The surface covered by this antibody Fv spans helices, strands and loops of its target, a response regulator from Aquimarina. It is rich in lysine and arginine, with hydrophobic side chains among them.

Target sequence: MKGIIKCILLINEDRSHNFLNQYRLLKYCELGNIQKVASGVEALEYLKKVKQNPTLKPDLILLNTHMPSMNGVEFLTKFTALDIKIIRNIKIIMLADSKNKNESKKTLQHRHVIDVIQKPLTPDKVDDLFRKHFFIELGG

Starting binder: VH: QVQLKESGPGLVAPSQSLSITCTVSGFSLTDYVVNWIRQPPGKGLEWLGMIEDDRYIAYNSALKSRLSITKDNSKSQVFLKMNSLQTDDTARYYCARDSDPGGFRRDFAYWGQGTLVTVSA VL: DIQMTQTTSSLSASLGDRVTISCRASHDIEFKLNWYQQKPDGTLKLLIYYADMLQSGVPSRFSGSGSGTDYSLTISNLEQEDVATYFCQQHDYAPYTFGGGTKLEIK

Predicted starting complex, target first:
């Protein structure tokens, strides 16, 4: 029975601190192992290093659907083109600004995307995503 | 190509333990989630649990205290153990694999034929 | 647990008919719904995933729809091979529960 995951990759191009609940995410990650990159391009470069250093491999990637330099859909296209040995089993959750059900559904059709969560990522939403997708409940 | 086959004891006495083996071929267990589902005769389907290599094992909370799911990747086998059997545990037991590596879709795309287990009073 | 309800336990239809099977979830499951076909010999097959996505190898006369708590499976131009029991299953939250099934017969 697994109590925490090993690594989270945050792709955050927004300097406004959209991830206000990074503190809550730390509780779910072994040794607080949260890796941060500033863009989709940087994320792709990060992921290419995983083959040589498996400790870099994220269990979970969090990113906004709308990012200025490389939007979320563009990232997903390039991500799925990476070597399967690198990306195998990596789970992706998209953070969305809107409640558009059709857009969320289309995003869920991308391989590796397991959920679309409306921002903000509150402590309750963090707890819920780990319970739903990783079967983890923290006792407090 | 992708195949799953369940092998079980057929008949088990109440209060005893059930052990079922799911033998797979055409894919690597290290890459895929395997689920266990059962169906009592003439009734619906009940998800029992799942296992992913090195990530997590999840159980149906109603049965969790009696269930154990394990696997041996080198033998291409997944194991279901259920303790304290009662007659209402009589069912056809299936193993099933997700569509994609890593189990992203949480579906049961490939099924074994199932093995009938009868718990005889 | 999320309860899945298929209120119609059995139905009969004629060859060539269009039939719709309903499935209701106790909670919003956000399109995380699959449909399965179980033939009379017990064989199970995935038909639809994410509420309306057709699984590879499944005939296009099968389609899914719905959102939130209300979902349906439609079989158009009904054929003899469609005699089966149809189950919905949610995968939003474990345990991944099934509806009670809808048995389809050709009259």
């Amino acid at each position: 029975m697994k109590g925490i995951i090993k690594c989270i990759l945050l792709i955050n191009e927004d300097r406004s601190h959209n991830f206000l609940n990074q503190y809550r995410l730390l509780k779910y990650c072994e040794l607080g192992n949260i890796q941060k990159v500033a863009s989709g391009v940087e994320a792709l470069e990060y992921l290419k290093k995983v083959k040589q250093n498996p400790t870099l491999k994220p269990d979970l990637i969090l990113l906004n659907t709308h990012m200025p330099s490389m939007n979320g859909v563009e990232f997903l296209t390039k991500f799925t083109a990476l070597d399967i040995k690198i990306i195998r089993n990596i789970k992706i959750i998209m953070l969305a600004d809107s409640k558009n059900k059709n857009e969320s559904k289309k995003t869920l059709q991308h391989r590796h995307v397991i959920d679309v969560i409306q921002k903000p990522l509150t402590p309750d939403k963090v707890d819920d995503l780990f319970r739903k997708h990783f079967f983890i409940e923290l006792g407090g | 190509q992708v195949q799953l086959k369940e092998s079980g004891p057929g008949l088990v006495a109440p209060s005893q333990s059930l052990s079922i083996t799911c033998t797979v071929s055409g894919f690597s267990l290290t890459d895929y989630v395997v689920n266990w589902i059962r169906q009592p005769p003439g009734k619906g389907l009940e998800w029992l649990g799942m296992i992913e290599d090195d990530r997590y094992i999840a159980y149906n909370s109603a049965l969790k205290s009696r269930l154990s799911i394990t696997k041996d990747n080198s033998k291409s086998q997944v194991f279901l153990k259920m303790n304290s059997l009662q007659t209402d545990d009589t069912a056809r037991y299936y193993c099933a694999r997700d569509s994609d590596p890593g189990g992203f879709r949480r579906d049961f795309a490939y099924w074994g034929q199932g093995t009938l287990v009868t718990v005889s009073a | 647990d999320i309860q899945m309800t298929q209120t119609t336990s059995s139905l009969s239809a004629s060859l060539g008919d269009r039939v719709t099977i309903s499935c209701r979830a106790s909670h919003d499951i956000e399109f995380k719904l699959n449909w399965y076909q179980q033939k009379p010999d017990g064989t199970l097959k995935l038909l639809i995933y994410y509420a309306d996505m057709l699984q590879s190898g499944v005939p296009s006369r099968f389609s899914g729809s719905g959102s939130g708590t209300d979902y349906s499976l439609t079989i158009s131009n009904l054929e003899q091979e469609d005699v089966a029991t149809y189950f919905c299953q949610q995968h939003d939250y474990a345990p991944y529960t099934f509806g009670g099934g809808t048995k389809l017969e050709i009259k």

Numbering runs sequentially along each chain. Every structure and outcome here comes from a computer model's assessment of the interface, not from measurement. Each design modifies the parent sequence, meaning the best one so far.

## Heavy-chain D100W

Is the binder predicted to bind better with heavy-chain D100W? No, about the same. The aspartate only grazes target Arg111, while tryptophan lies against Gln109, His110 and Arg111. Heavy-chain Phe104 meanwhile loses its packing on target Asn89, which may offset the added surface. The parent sequence stands.

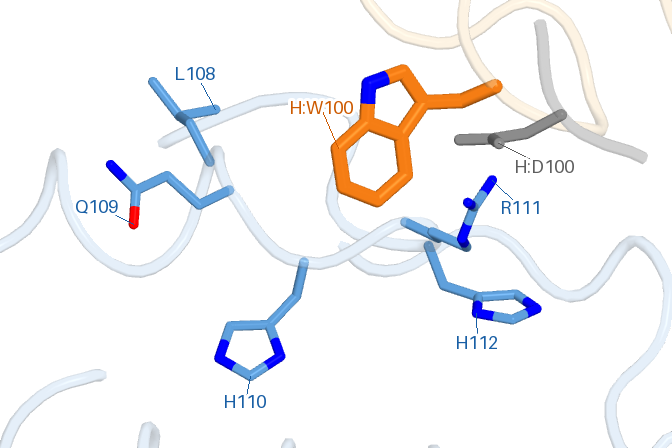
Heavy-chain D100W, old side chain in gray and new in orange, with target Gln109, His110 and Arg111 in blue. The close-ups each come from a single predicted structure, whose polar contacts are dashed; a bond that most other predictions lack is treated as absent in the text.

## Heavy-chain Y56I

Will heavy-chain Y56I let the binder engage the target more strongly? Yes, more strongly, the model predicts. Tyrosine in this CDR-H2 position only brushes target Phe134, whereas isoleucine packs against Phe135. A compact hydrophobic side chain seems to fit that aromatic ring better. Y56I is carried forward.

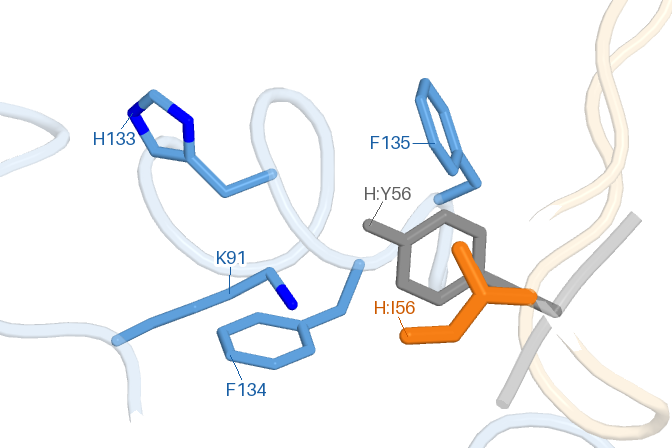
Heavy-chain Y56I with target Phe134 and Phe135.

## Light-chain F31G and Y96V

Are light-chain F31G and Y96V a help, a hindrance, or neither? A large hindrance to predicted binding. In the parent sequence, light-chain Phe31 rests on target Lys105, and light-chain Tyr96 skims target Lys132 and Phe135. With both rings removed, the model cannot place the binder reliably, so there are no new contacts to interpret. Neither substitution can be blamed alone, and both are dropped.

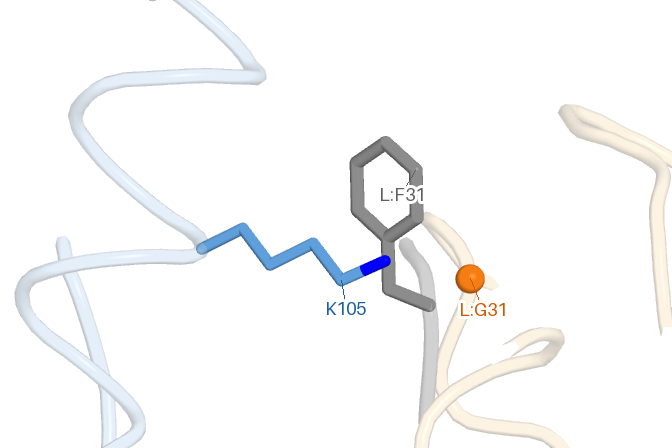
Light-chain F31G with target Lys105.

## Light-chain F31I

Does predicted binding improve with light-chain F31I? No, it stays about the same. Isoleucine keeps the ring's contact with target Lys105 and adds Leu108, though heavy-chain Gly102 loses a backbone hydrogen bond to target Asn89. Aromaticity appears unnecessary here, but phenylalanine stays.

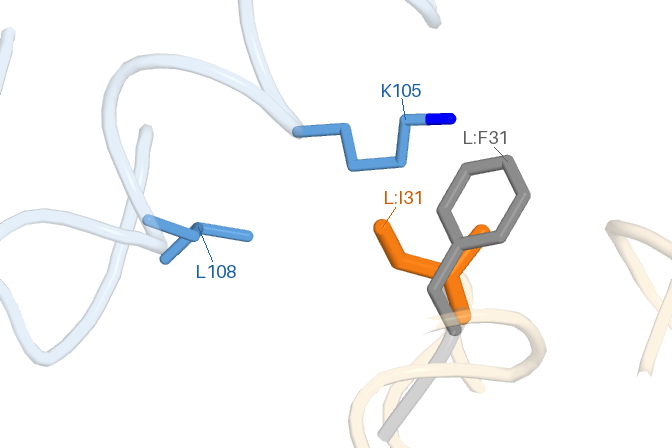
Light-chain F31I with target Lys105 and Leu108.

## Heavy-chain I56V and light-chain D52E

Will heavy-chain I56V and light-chain D52E make the modelled binder engage more strongly? No, about as strongly. Valine still meets target Phe135, and glutamate preserves the salt bridge to target Lys105 while adding some packing. Both conserve the existing chemistry, and neither is kept.

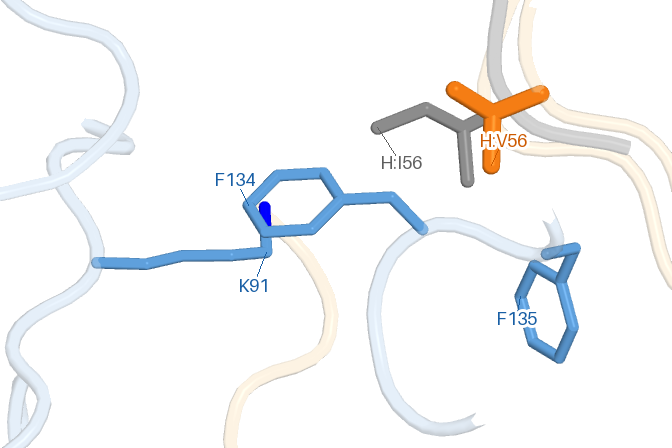
Heavy-chain I56V with target Phe134 and Phe135.

## Heavy-chain T30E and F104G

What is your verdict on heavy-chain T30E with F104G: help, hindrance, or neither? A help, by prediction. Threonine hardly reaches target Asn89, but glutamate lies against target Arg88 and pairs with its positive charge.

Glycine gives up the phenylalanine's broad packing, including target Ile90, Lys91 and His112, and only grazes Val113 and Ile114. The binder shifts, losing hydrogen bonds to target Asn89 and His133 but relieving the like-charge approach of light-chain Glu30 to target Asp115. The new salt bridge, the new seating or both may account for the gain. Both substitutions join the parent sequence.

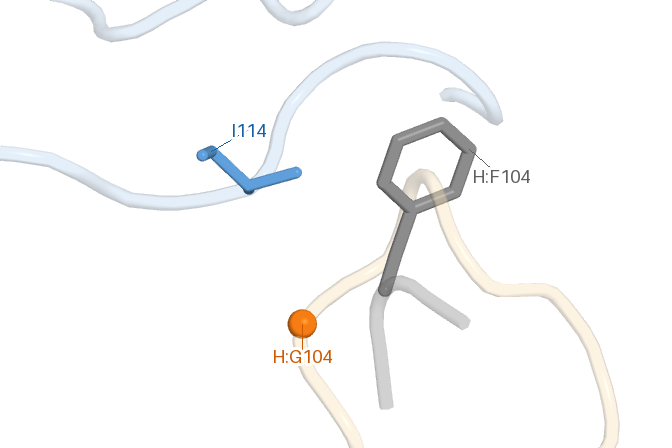
Heavy-chain F104G with target Ile114, the old binder laid onto the new pose.

## Heavy-chain E52G and light-chain Y50N

Is the binder expected to bind better with heavy-chain E52G and light-chain Y50N? No, worse. Glycine forfeits the salt bridge to target Lys91. Asparagine trades the tyrosine's packing on target Lys105 and Leu108 for a hydrogen bond to the Leu108 backbone. Either loss could be responsible, and the pair is discarded.

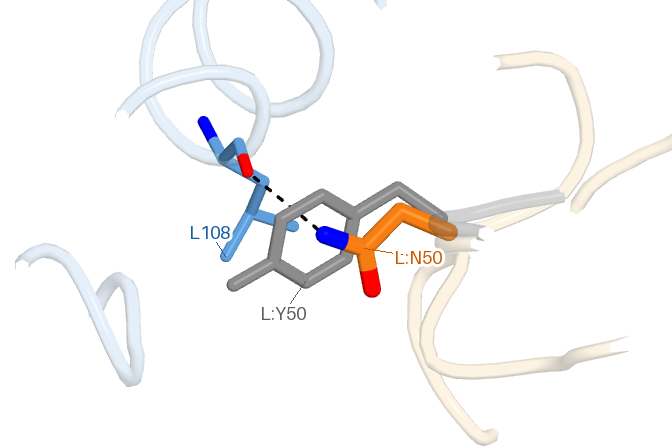
Light-chain Y50N with target Leu108, the old binder laid onto the new pose.

## Light-chain M53L

Will light-chain M53L strengthen the predicted hold? No, it is about as strong. Methionine leans on target Lys105, while leucine makes only glancing contact with Lys105 and Gln109. That packing seems to matter little, and the parent sequence is unchanged.

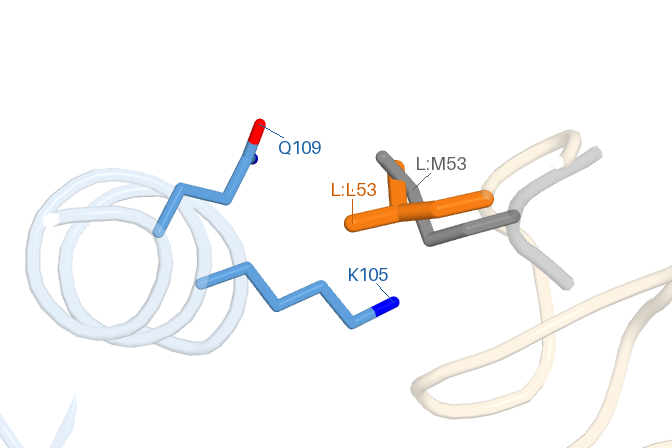
Light-chain M53L with target Lys105 and Gln109.

## Light-chain D52R

Would you call light-chain D52R a help, a hindrance, or neither? A hindrance, in the model. Aspartate forms a salt bridge with target Lys105, whereas arginine finds no stable partner, plausibly because the lysine repels it. Light-chain Phe31 also loses its packing on target Lys101 and Lys105, and heavy-chain Glu30 its bridge to target Arg88. Aspartate stays.

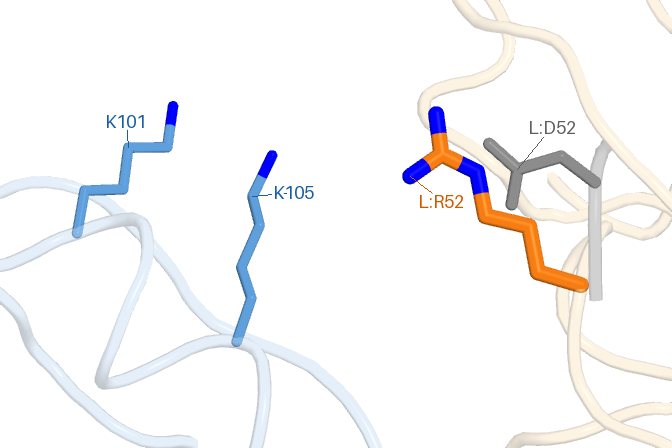
Light-chain D52R with target Lys101 and Lys105.

## Heavy-chain Y32Q and light-chain Y49L

Does computed binding improve with heavy-chain Y32Q and light-chain Y49L? No, it is about the same. Heavy-chain position 32 has no lasting contact before or after, and the light-chain framework tyrosine gives up only a faint touch on target Gln109. The binder shifts, with gains and losses elsewhere that apparently balance. Neither substitution is retained.

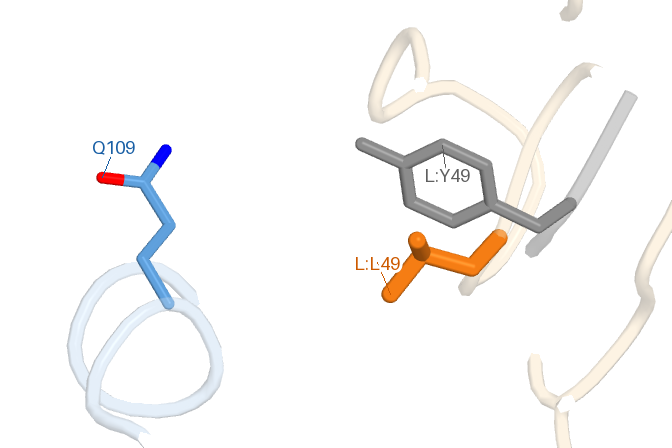
Light-chain Y49L with target Gln109.

## Heavy-chain D54P and R106K

Will heavy-chain D54P and R106K let the binder engage more strongly? Yes, more strongly, as modelled. Proline packs against target Asn89, where aspartate has no steady partner. Lysine hydrogen-bonds to target His133, which arginine only brushes.

Heavy-chain Glu30 also gains a backbone hydrogen bond to target Asn89, and heavy-chain Arg55 reaches target Gly3 and Lys6. Proline may steady CDR-H2, though its effect cannot be separated from the lysine's. Both are carried forward.

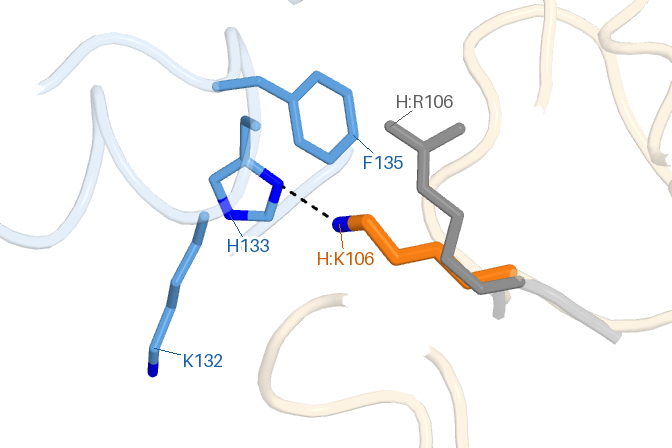
Heavy-chain R106K with target Lys132, His133 and Phe135.

## Heavy-chain M50I and G104R

Are heavy-chain M50I and G104R a help, a hindrance, or neither? A predicted hindrance. Isoleucine meets target Phe135 as methionine does. Arginine reaches further than glycine, hydrogen-bonding to the backbone of target Leu108 and Gln109 and packing against Ile114. However, CDR-H2 loses contacts with target Asn89, Gly3 and Ile4, so a local gain may come at another loop's expense. Both are dropped.

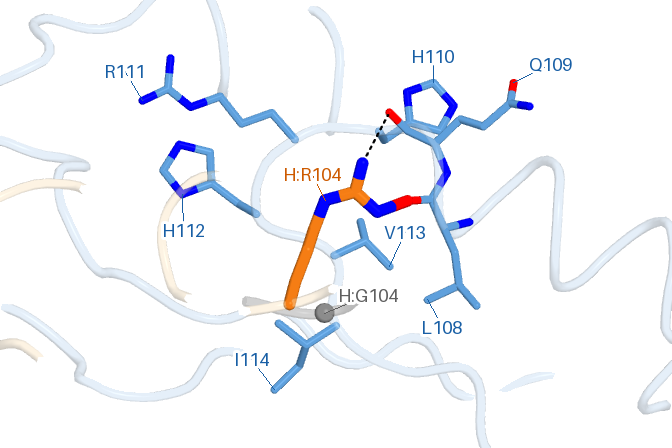
Heavy-chain G104R with target Leu108, Gln109 and Ile114.

## Light-chain Y96R

Is the binder predicted to bind better with light-chain Y96R? No, far worse. In the current parent sequence the tyrosine packs against target Phe135, while arginine makes no stable contact. Replacing a ring with a charge beside this hydrophobic spot is probably costly. Tyrosine remains.

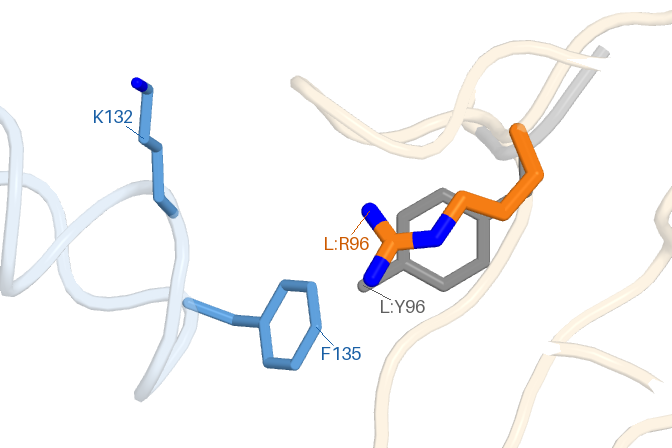
Light-chain Y96R with target Lys132 and Phe135.

## Heavy-chain D53S and G104P

Will heavy-chain D53S and G104P make the binder engage more strongly? No, less strongly, by prediction. Serine loses only a slight touch on target Asn89, and proline packs against target Ile114, which glycine merely skims. Yet heavy-chain Glu30 and Pro54 lose contacts at target Arg88 and Asn89. Filling position 104 again accompanies losses elsewhere, although the serine could contribute. The parent sequence stands.

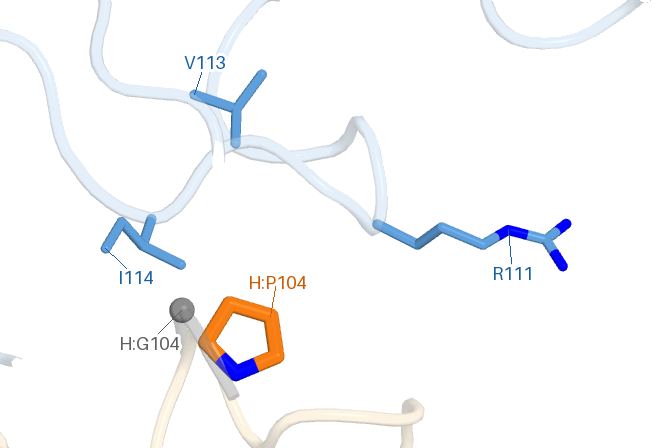
Heavy-chain G104P with target Arg111, Val113 and Ile114.

## Heavy-chain P54E and P101F

How would you judge heavy-chain P54E with P101F: help, hindrance, or neither? Neither, really, for predicted binding. Glutamate abandons the proline's contact with target Asn89, and phenylalanine moves the packing at position 101 from target Arg111 to Leu108 and Gln109. Arg111 finds new partners, including a salt bridge with heavy-chain Asp98, which may compensate. The pair is not kept.

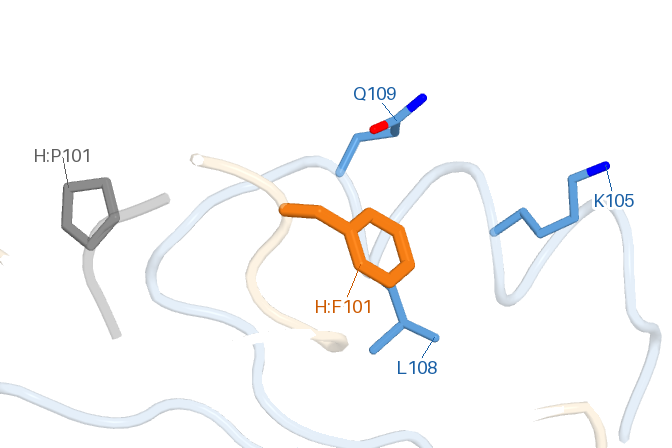
Heavy-chain P101F with target Leu108 and Gln109, the old binder laid onto the new pose.

## Heavy-chain D31N

Does the modelled binder bind better with heavy-chain D31N? No, about the same. The salt bridge to target Arg88 becomes a hydrogen bond with packing. A neutral polar group seems sufficient, perhaps because heavy-chain Glu30 already supplies a negative charge. Aspartate stays.

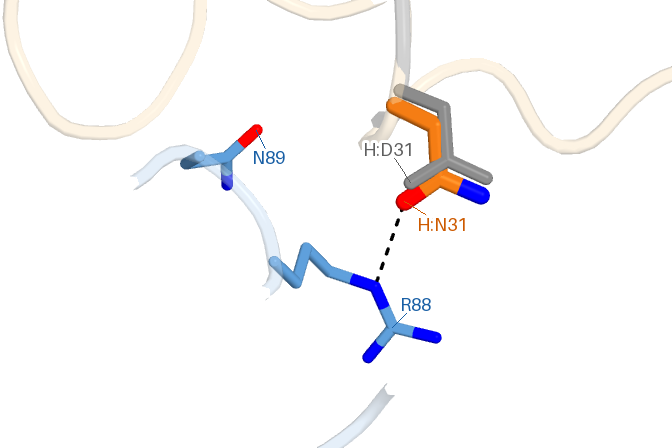
Heavy-chain D31N with target Arg88 and Asn89.

## Heavy-chain G102V and light-chain D52E

Will heavy-chain G102V and light-chain D52E strengthen predicted binding? No, it is about as strong. Valine exchanges the glycine's backbone hydrogen bond to target Lys91 for packing on Asn89, Lys91 and His112, while heavy-chain Lys106 loses its bond to target His133. Glutamate again preserves the bridge to target Lys105. Neither is adopted.

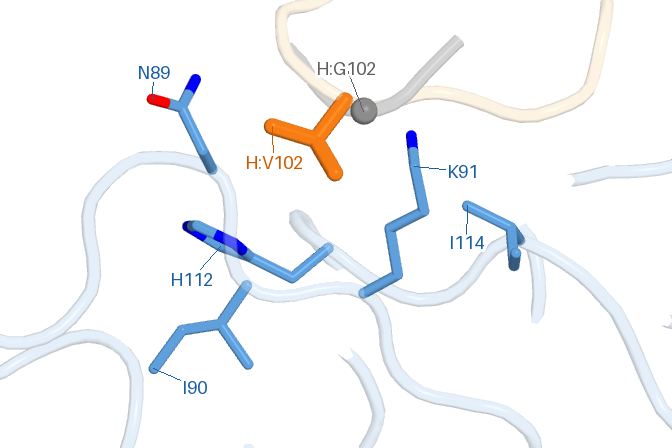
Heavy-chain G102V with target Asn89, Lys91 and His112.

## What the target asks of a binder

The best design carries heavy-chain T30E, D54P, Y56I, F104G and R106K, with the light chain unchanged. It is predicted to bind far better than the start, and its interface is modelled with confidence.

Final binder: VH: QVQLKESGPGLVAPSQSLSITCTVSGFSLEDYVVNWIRQPPGKGLEWLGMIEDPRIIAYNSALKSRLSITKDNSKSQVFLKMNSLQTDDTARYYCARDSDPGGGRKDFAYWGQGTLVTVSA VL: DIQMTQTTSSLSASLGDRVTISCRASHDIEFKLNWYQQKPDGTLKLLIYYADMLQSGVPSRFSGSGSGTDYSLTISNLEQEDVATYFCQQHDYAPYTFGGGTKLEIK

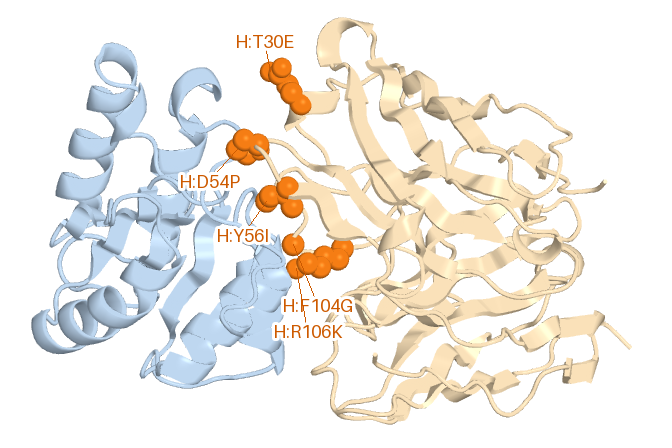
The final complex, target in pale blue and binder in pale orange, with side chains that differ from the start as orange spheres.

The predictions favor a hydrophobic enclosure for target Phe135, built from heavy-chain Met50, Ile56 and Ala58 and light-chain Ala94 and Tyr96. Valine also appears to serve at heavy-chain 56. Target Lys105 and Leu108 take packing from light-chain Tyr50 and from phenylalanine or isoleucine at light-chain 31.

They also favor acids facing the target's positive charges: heavy-chain Glu30 and Glu52 for target Arg88 and Lys91, and aspartate or glutamate at light-chain 52 for target Lys105. Light-chain Asp92 pairs with target Lys132, though it is never varied. Heavy-chain Pro54, Gly104 and Lys106 complete the preferred set, each supported only by paired substitutions.

The clearest things to avoid are arginine at light-chain 52 or 96 and removing the rings at light-chain 31 and 96 together. Combining heavy-chain E52G with light-chain Y50N is also disfavored, as, less certainly, is anything larger than glycine at heavy-chain 104. Extra contact at one position does not ensure better predicted binding, so check what the other loops give up.